# Antibody mutations at a charged and aromatic site on a PadR domain

The site on the Amycolatopsis PadR transcription regulator N-terminal domain posed a mixed chemical problem. Its helices and strands placed acidic and basic side chains beside aromatic rings, so an antibody Fv had to cover nonpolar surface without stranding charged groups. All structures and binding outcomes described here were computed, not measured.

Target sequence: MRSTREMRKLAAVLLAGTAEARFYGDDLRRATHVHRRRLYPLLTLLLERGWLTDGWDGPAPAEPKRYFVLTDVGRRELARP

Starting Fv: VH: EVKLEESGGGLVQPGGSLKLSCAASGFTISDYSMSWVRQTPDKRLELVAATFGDRGTIYYPDSVKGRFTISRDRAKNTLYLQMSSLKSEDTAMYYCTRGSRTRPSYFAYWGQGTLVTVSA VL: DIVMTQSQKFMSTSVGDRVTVTCKASQNVYMFLAWYQQKPGQSPKGLIYSATYRLSGVPDRFIGSGSGTDFTLTISNVQSGDLAEYFCQQSFTPPFTFGAGTKLELK

Numbering is sequential along each chain. Antibody residues are labelled VH or VL, and unlabelled residues belong to the target. Each mutant was built on and compared with the working design, the best one up to that point.

## Tyrosine in place of VL Ser91

With tyrosine in place of VL Ser91, the antibody appeared to bind less tightly in the model. Both residues hydrogen-bonded to Arg66 through their CDR-L3 backbone, and the ring added no contact. The contacts did not explain the decline, and serine was retained.

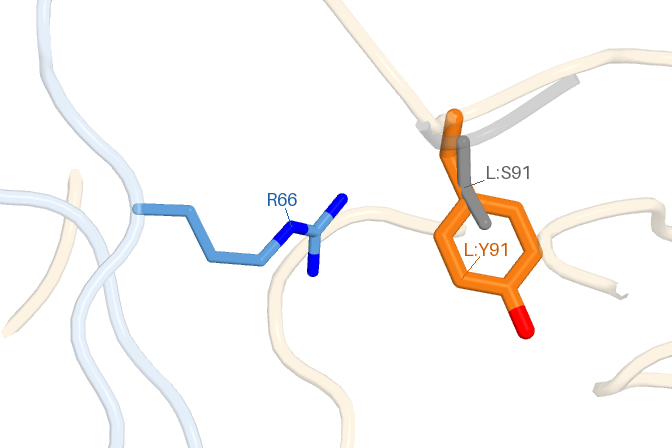
Tyrosine in place of VL Ser91 beside Arg66, with the old side chain gray, the new one orange and target residues blue. In every panel, a dashed line is a polar contact in that particular model; the text follows the consensus of the predictions, so the two can differ.

## Serine in place of VH Pro104

Our model estimated that serine in place of VH Pro104 boosted binding. In CDR-H3, proline had only rested against Asp54, whereas serine bonded to it through the backbone and also hydrogen-bonded to Trp56. Serine supplies the amide hydrogen and hydroxyl that proline lacks, which probably suited this polar strand. This mutant became the working design.

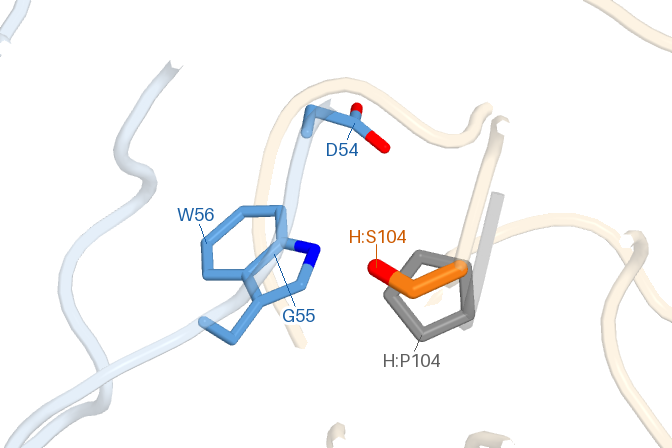
Serine in place of VH Pro104, with Asp54, Gly55 and Trp56.

## Leucine in place of VH Ile58 and VL Tyr30, phenylalanine in place of VL Tyr53

Leucines in place of VH Ile58 and VL Tyr30, with phenylalanine in place of VL Tyr53, hurt predicted binding. VL Tyr30 had hydrogen-bonded to Arg36 and covered Arg36, Arg37 and Tyr40, but leucine reached only Tyr40. VH Leu58 grazed Pro59, and VL Phe53 added Thr44 to its Glu48 contact. Glu48 also lost its salt bridge and a hydrogen bond. No single mutation could be blamed, and the set was dropped.

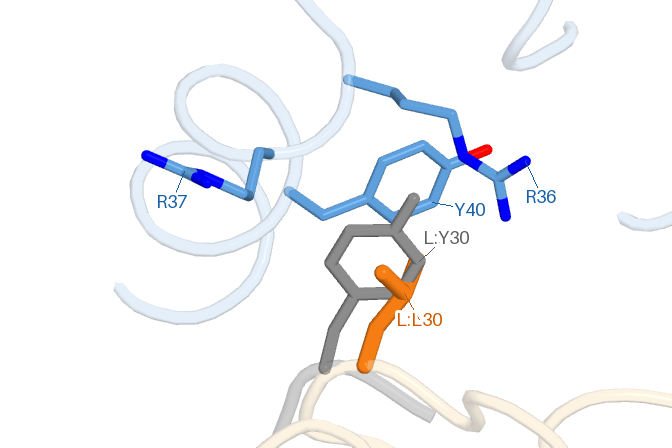
Leucine in place of VL Tyr30, with Arg36, Arg37 and Tyr40.

## Serine in place of VH Phe52

Serine in place of VH Phe52 was predicted to impair binding. It still touched Trp56 and bonded to its backbone, but VH Thr57 and VH Ser104 lost their bonds to that residue. A hydroxyl was probably a poor substitute for a broad CDR-H2 ring against the indole, and phenylalanine stayed.

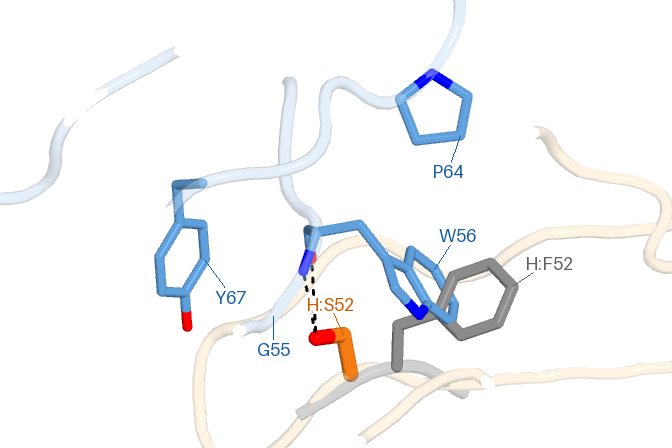
Serine in place of VH Phe52, with Gly55, Trp56, Pro64 and Tyr67.

## Glycine in place of VH Thr57, asparagine in place of VL Ser50, threonine in place of VL Ser91

With glycine in place of VH Thr57, asparagine in place of VL Ser50 and threonine in place of VL Ser91, the modelled antibody plausibly bound worse. Glycine exchanged contacts spanning Trp56 to Gly58 and Pro64 for a backbone bond to Gly58. VL Asn50 bonded to Asp54 instead of Glu48, while VL Thr91 still held Arg66. The antibody shifted, and CDR-H3 lost its Glu48 salt bridge and backbone bonds to Asp54, which may have outweighed new salt bridges from CDR-H2. None of the mutations was kept.

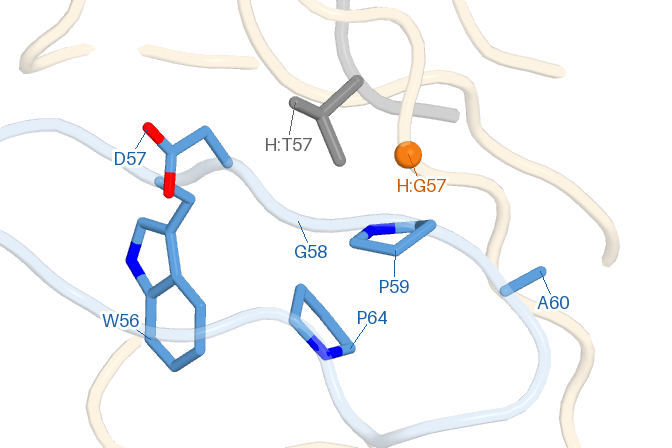
Glycine in place of VH Thr57, with Trp56, Asp57, Gly58 and Pro64.

## Arginine in place of VH Ser104

With arginine in place of VH Ser104, predicted binding was less tight. The backbone bond to Asp54 survived, but the Trp56 bond disappeared, and arginine lay against Asp54 without forming a salt bridge. A short polar side chain apparently fitted better, so serine remained.

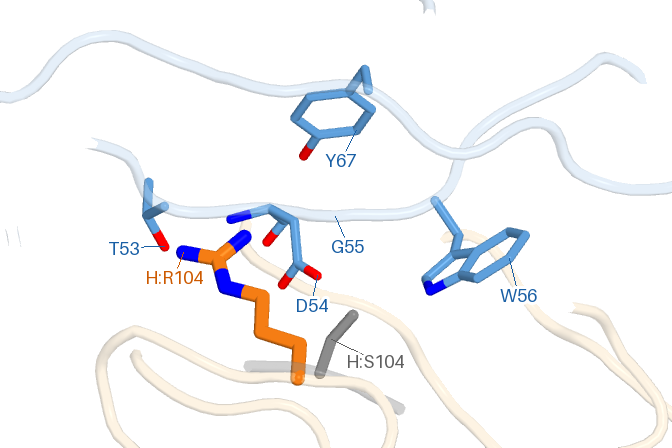
Arginine in place of VH Ser104, with Asp54, Gly55 and Trp56.

## Glutamate in place of VH Asp54, glycine in place of VH Ser105, tyrosine in place of VL Phe96

Our model estimated that glutamate in place of VH Asp54, glycine in place of VH Ser105 and tyrosine in place of VL Phe96 together greatly diminished binding. VH Ser105 and VL Phe96 had both lain against Trp56, while VH Asp54 had only brushed Tyr67. The mutant could not be placed reliably on the target and was discarded. Disturbed packing around Trp56 was one possible cause.

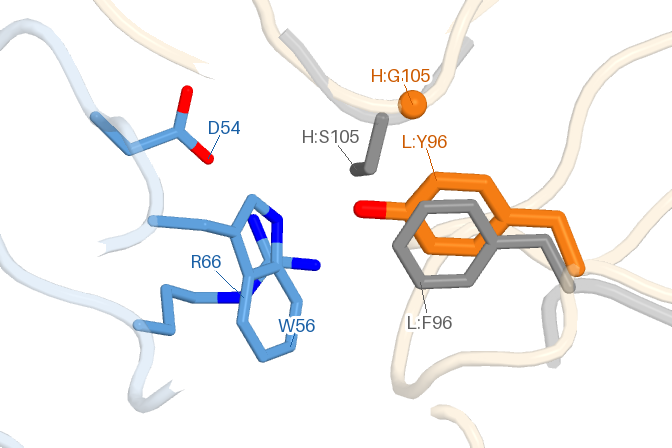
Tyrosine in place of VL Phe96 and glycine in place of VH Ser105, with Asp54, Trp56 and Arg66.

## Histidine in place of VL Phe32

Histidine in place of VL Phe32 severely hurt predicted binding and was rejected. The CDR-L1 phenylalanine had sat against Tyr40 and Arg66, and without it no dependable binding orientation emerged. A smaller, more polar ring may have been unable to support these aromatic and cationic neighbours.

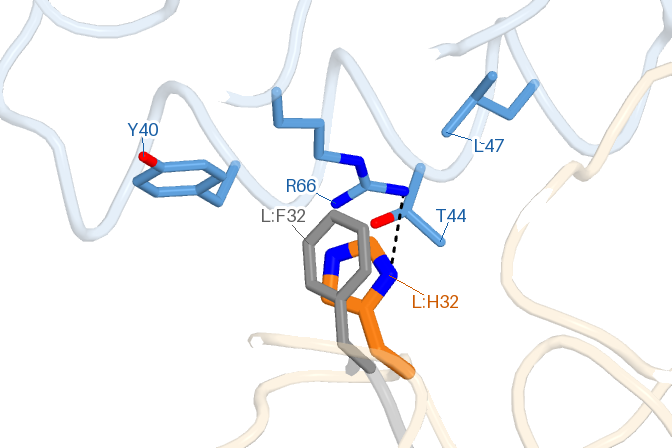
Histidine in place of VL Phe32, with Tyr40, Thr44, Leu47 and Arg66.

## Leucine in place of VL Pro94

Leucine in place of VL Pro94 appeared to improve modelled binding. Both CDR-L3 residues touched Trp56 and Pro64, which the larger leucine may have covered more fully. Elsewhere, hydrogen bonds to Trp56 and Arg36 were lost, while salt bridges joined VH Asp54 to Arg22 and VH Arg55 to Asp57. This mutant became the working design.

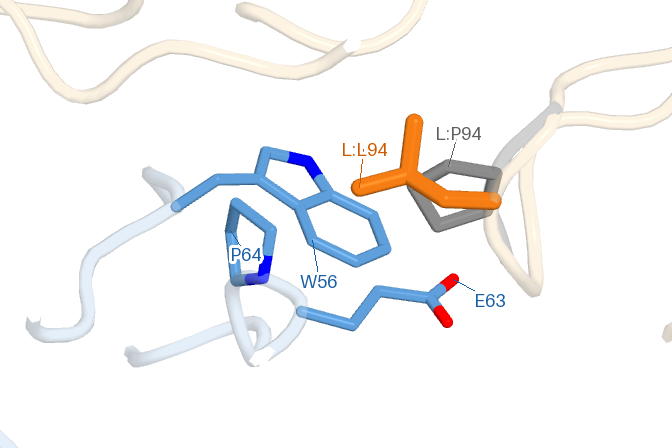
Leucine in place of VL Pro94, with Trp56, Glu63 and Pro64.

## Valine in place of VH Thr57, serine in place of VH Arg103, phenylalanine in place of VL Tyr53

With valine in place of VH Thr57, serine in place of VH Arg103 and phenylalanine in place of VL Tyr53, the antibody was expected to bind worse. Valine preserved packing on Asp57 and Pro64 but lacked the hydroxyl that had bonded to Asp57. VH Ser103 bonded to Asp54, giving up the arginine's Leu47 contact and Glu48 salt bridge. VL Phe53 stayed against Glu48. Leaving both acids with fewer partners was a plausible cost, and the set was dropped.

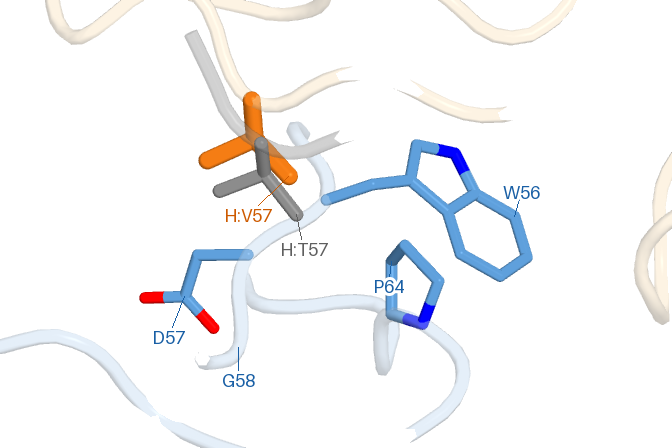
Valine in place of VH Thr57, with Trp56, Asp57, Gly58 and Pro64.

## Tyrosine in place of VH Thr102

With tyrosine in place of VH Thr102, the antibody appeared to bind about as tightly in the model. Tyrosine kept the Thr53 contact and made a backbone-to-backbone bond with Asp54, but its ring found no new partner. The working design was unchanged.

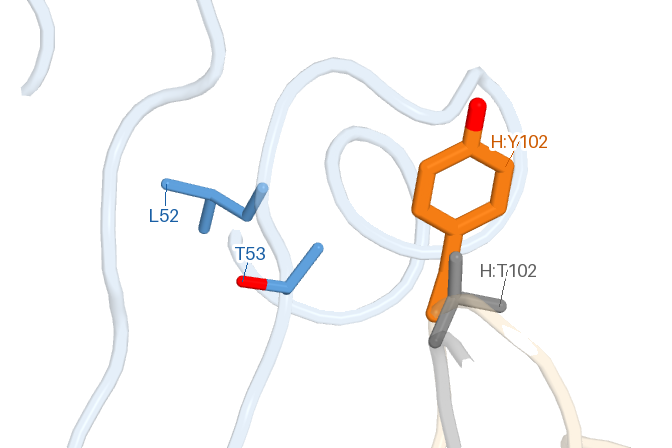
Tyrosine in place of VH Thr102, with Leu52 and Thr53.

## Tyrosine in place of VH Thr102, serine in place of VH Arg103, arginine in place of VH Tyr106

Our model estimated that tyrosine in place of VH Thr102, serine in place of VH Arg103 and arginine in place of VH Tyr106 together greatly boosted binding. VH Tyr102 covered Gly50 as well as Thr53 and paired with the Asp54 backbone. VH Ser103 kept the Leu47 contact and bonded to Asp54. VH Arg106, replacing a residue with no stable target contact, took over the Glu48 salt bridge.

Moving the positive charge probably freed the loop to engage Asp54 while Glu48 stayed paired, unlike in the earlier VH Ser103 mutant. VH Arg106 was never tested alone, so the gain belonged to the combination, which became the working design.

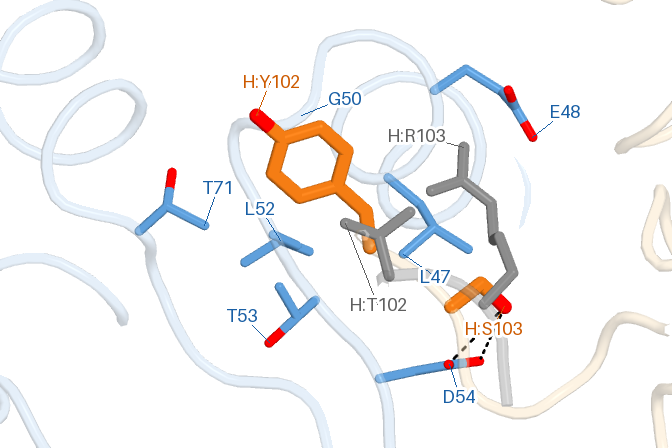
Tyrosine in place of VH Thr102 and serine in place of VH Arg103, with Leu47, Glu48, Gly50, Thr53 and Asp54.

## Phenylalanine in place of VH Tyr102, arginine in place of VH Ser104, glutamate in place of VL Tyr53

Phenylalanine in place of VH Tyr102, arginine in place of VH Ser104 and glutamate in place of VL Tyr53 hurt predicted binding badly. VH Phe102 retained only Thr53, VH Arg104 merely skimmed Leu47 and Glu48, and VL Glu53 brought a negative charge beside Glu48. VH residues 102, 104 and 105 all lost hydrogen bonds to Asp54, and VH Arg106 paired with that acid close to the like charge of Arg66. Both repulsion and lost bonds probably contributed, and the mutant was rejected.

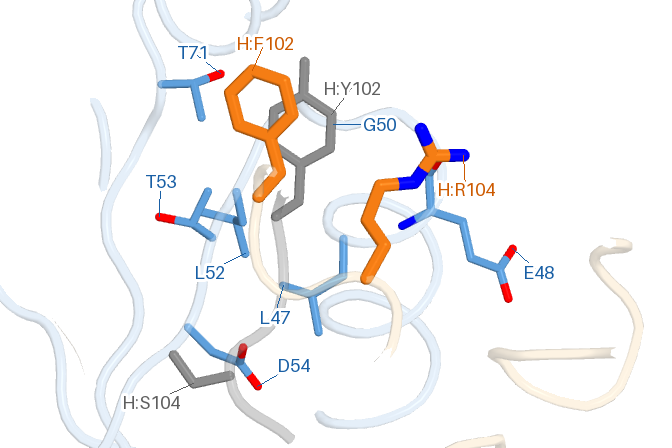
Phenylalanine in place of VH Tyr102 and arginine in place of VH Ser104, with Leu47, Glu48, Thr53 and Asp54.

## Phenylalanine in place of VH Ser103

Phenylalanine in place of VH Ser103 was predicted to impair binding sharply. The ring lay against Glu48, abandoning Leu47 and Asp54, and VH Tyr102 and VH Ser105 also lost their Asp54 bonds. A bulky group unable to hydrogen-bond probably unsettled the loop, and serine stayed.

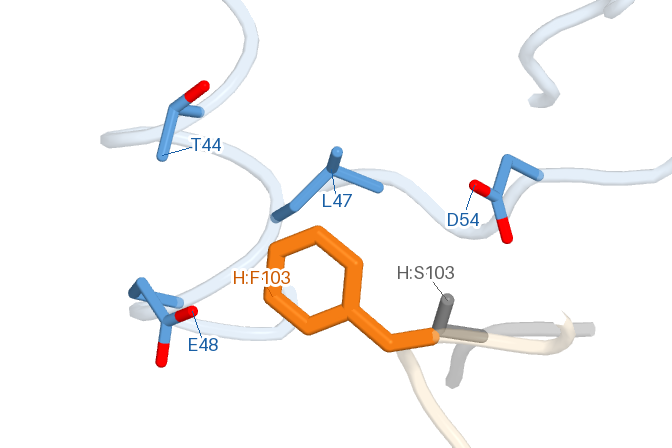
Phenylalanine in place of VH Ser103, with Thr44, Leu47, Glu48 and Asp54.

## Valine in place of VH Phe52

With valine in place of VH Phe52, the modelled antibody plausibly bound worse, so phenylalanine was kept. Valine still touched Trp56, and nearby hydrogen bonds rearranged. Since polar serine and nonpolar valine both fell short, this position probably needed the size or aromatic face of phenylalanine.

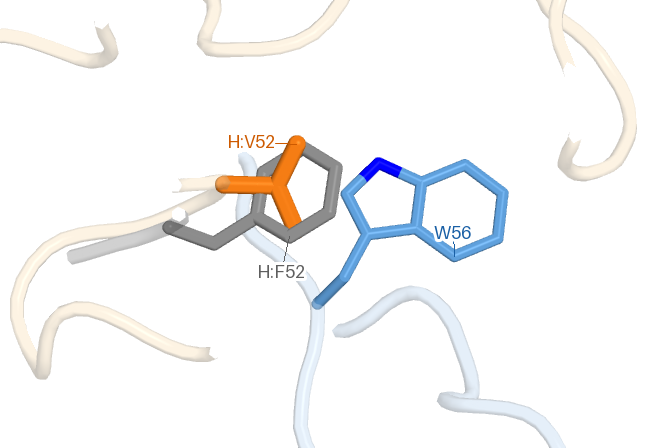
Valine in place of VH Phe52, with Trp56.

## The resulting design and the preferences of the site

The best design carried VH Tyr102, VH Ser103, VH Ser104, VH Arg106 and VL Leu94. It had a confidently modelled interface and was predicted to bind far better than the starting Fv.

Final Fv: VH: EVKLEESGGGLVQPGGSLKLSCAASGFTISDYSMSWVRQTPDKRLELVAATFGDRGTIYYPDSVKGRFTISRDRAKNTLYLQMSSLKSEDTAMYYCTRGSRYSSSRFAYWGQGTLVTVSA VL: DIVMTQSQKFMSTSVGDRVTVTCKASQNVYMFLAWYQQKPGQSPKGLIYSATYRLSGVPDRFIGSGSGTDFTLTISNVQSGDLAEYFCQQSFTLPFTFGAGTKLELK

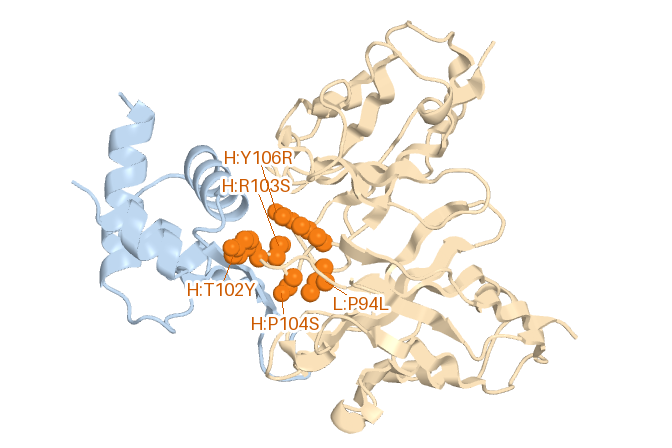
The final complex, with the target pale blue, the antibody pale orange and side chains that differ from the start as orange spheres.

The predictions favored a CDR-H3 that hydrogen-bonded along the Asp54 strand, with serines at VH 103 to 105 and tyrosine at VH 102, while VH Arg106 paired with Glu48. They favored nonpolar cover around Trp56 from VH Phe52, VL Leu94 and VL Phe96, and aromatic rings at VL 30, 32 and 92 against Tyr40 and its arginine neighbours. Hydroxyls at VH 57 and VL 50 served Asp57 and Glu48, although these positions, like VL 30 and 96, were changed only in combinations.

The predictions disfavored phenylalanine at VH 103, proline or arginine at VH 104, small residues at VH 52, histidine at VL 32 and tyrosine at VL 91. Mutants with several changes also argued, less directly, against leaving Glu48 without a positive partner or placing another acid beside it.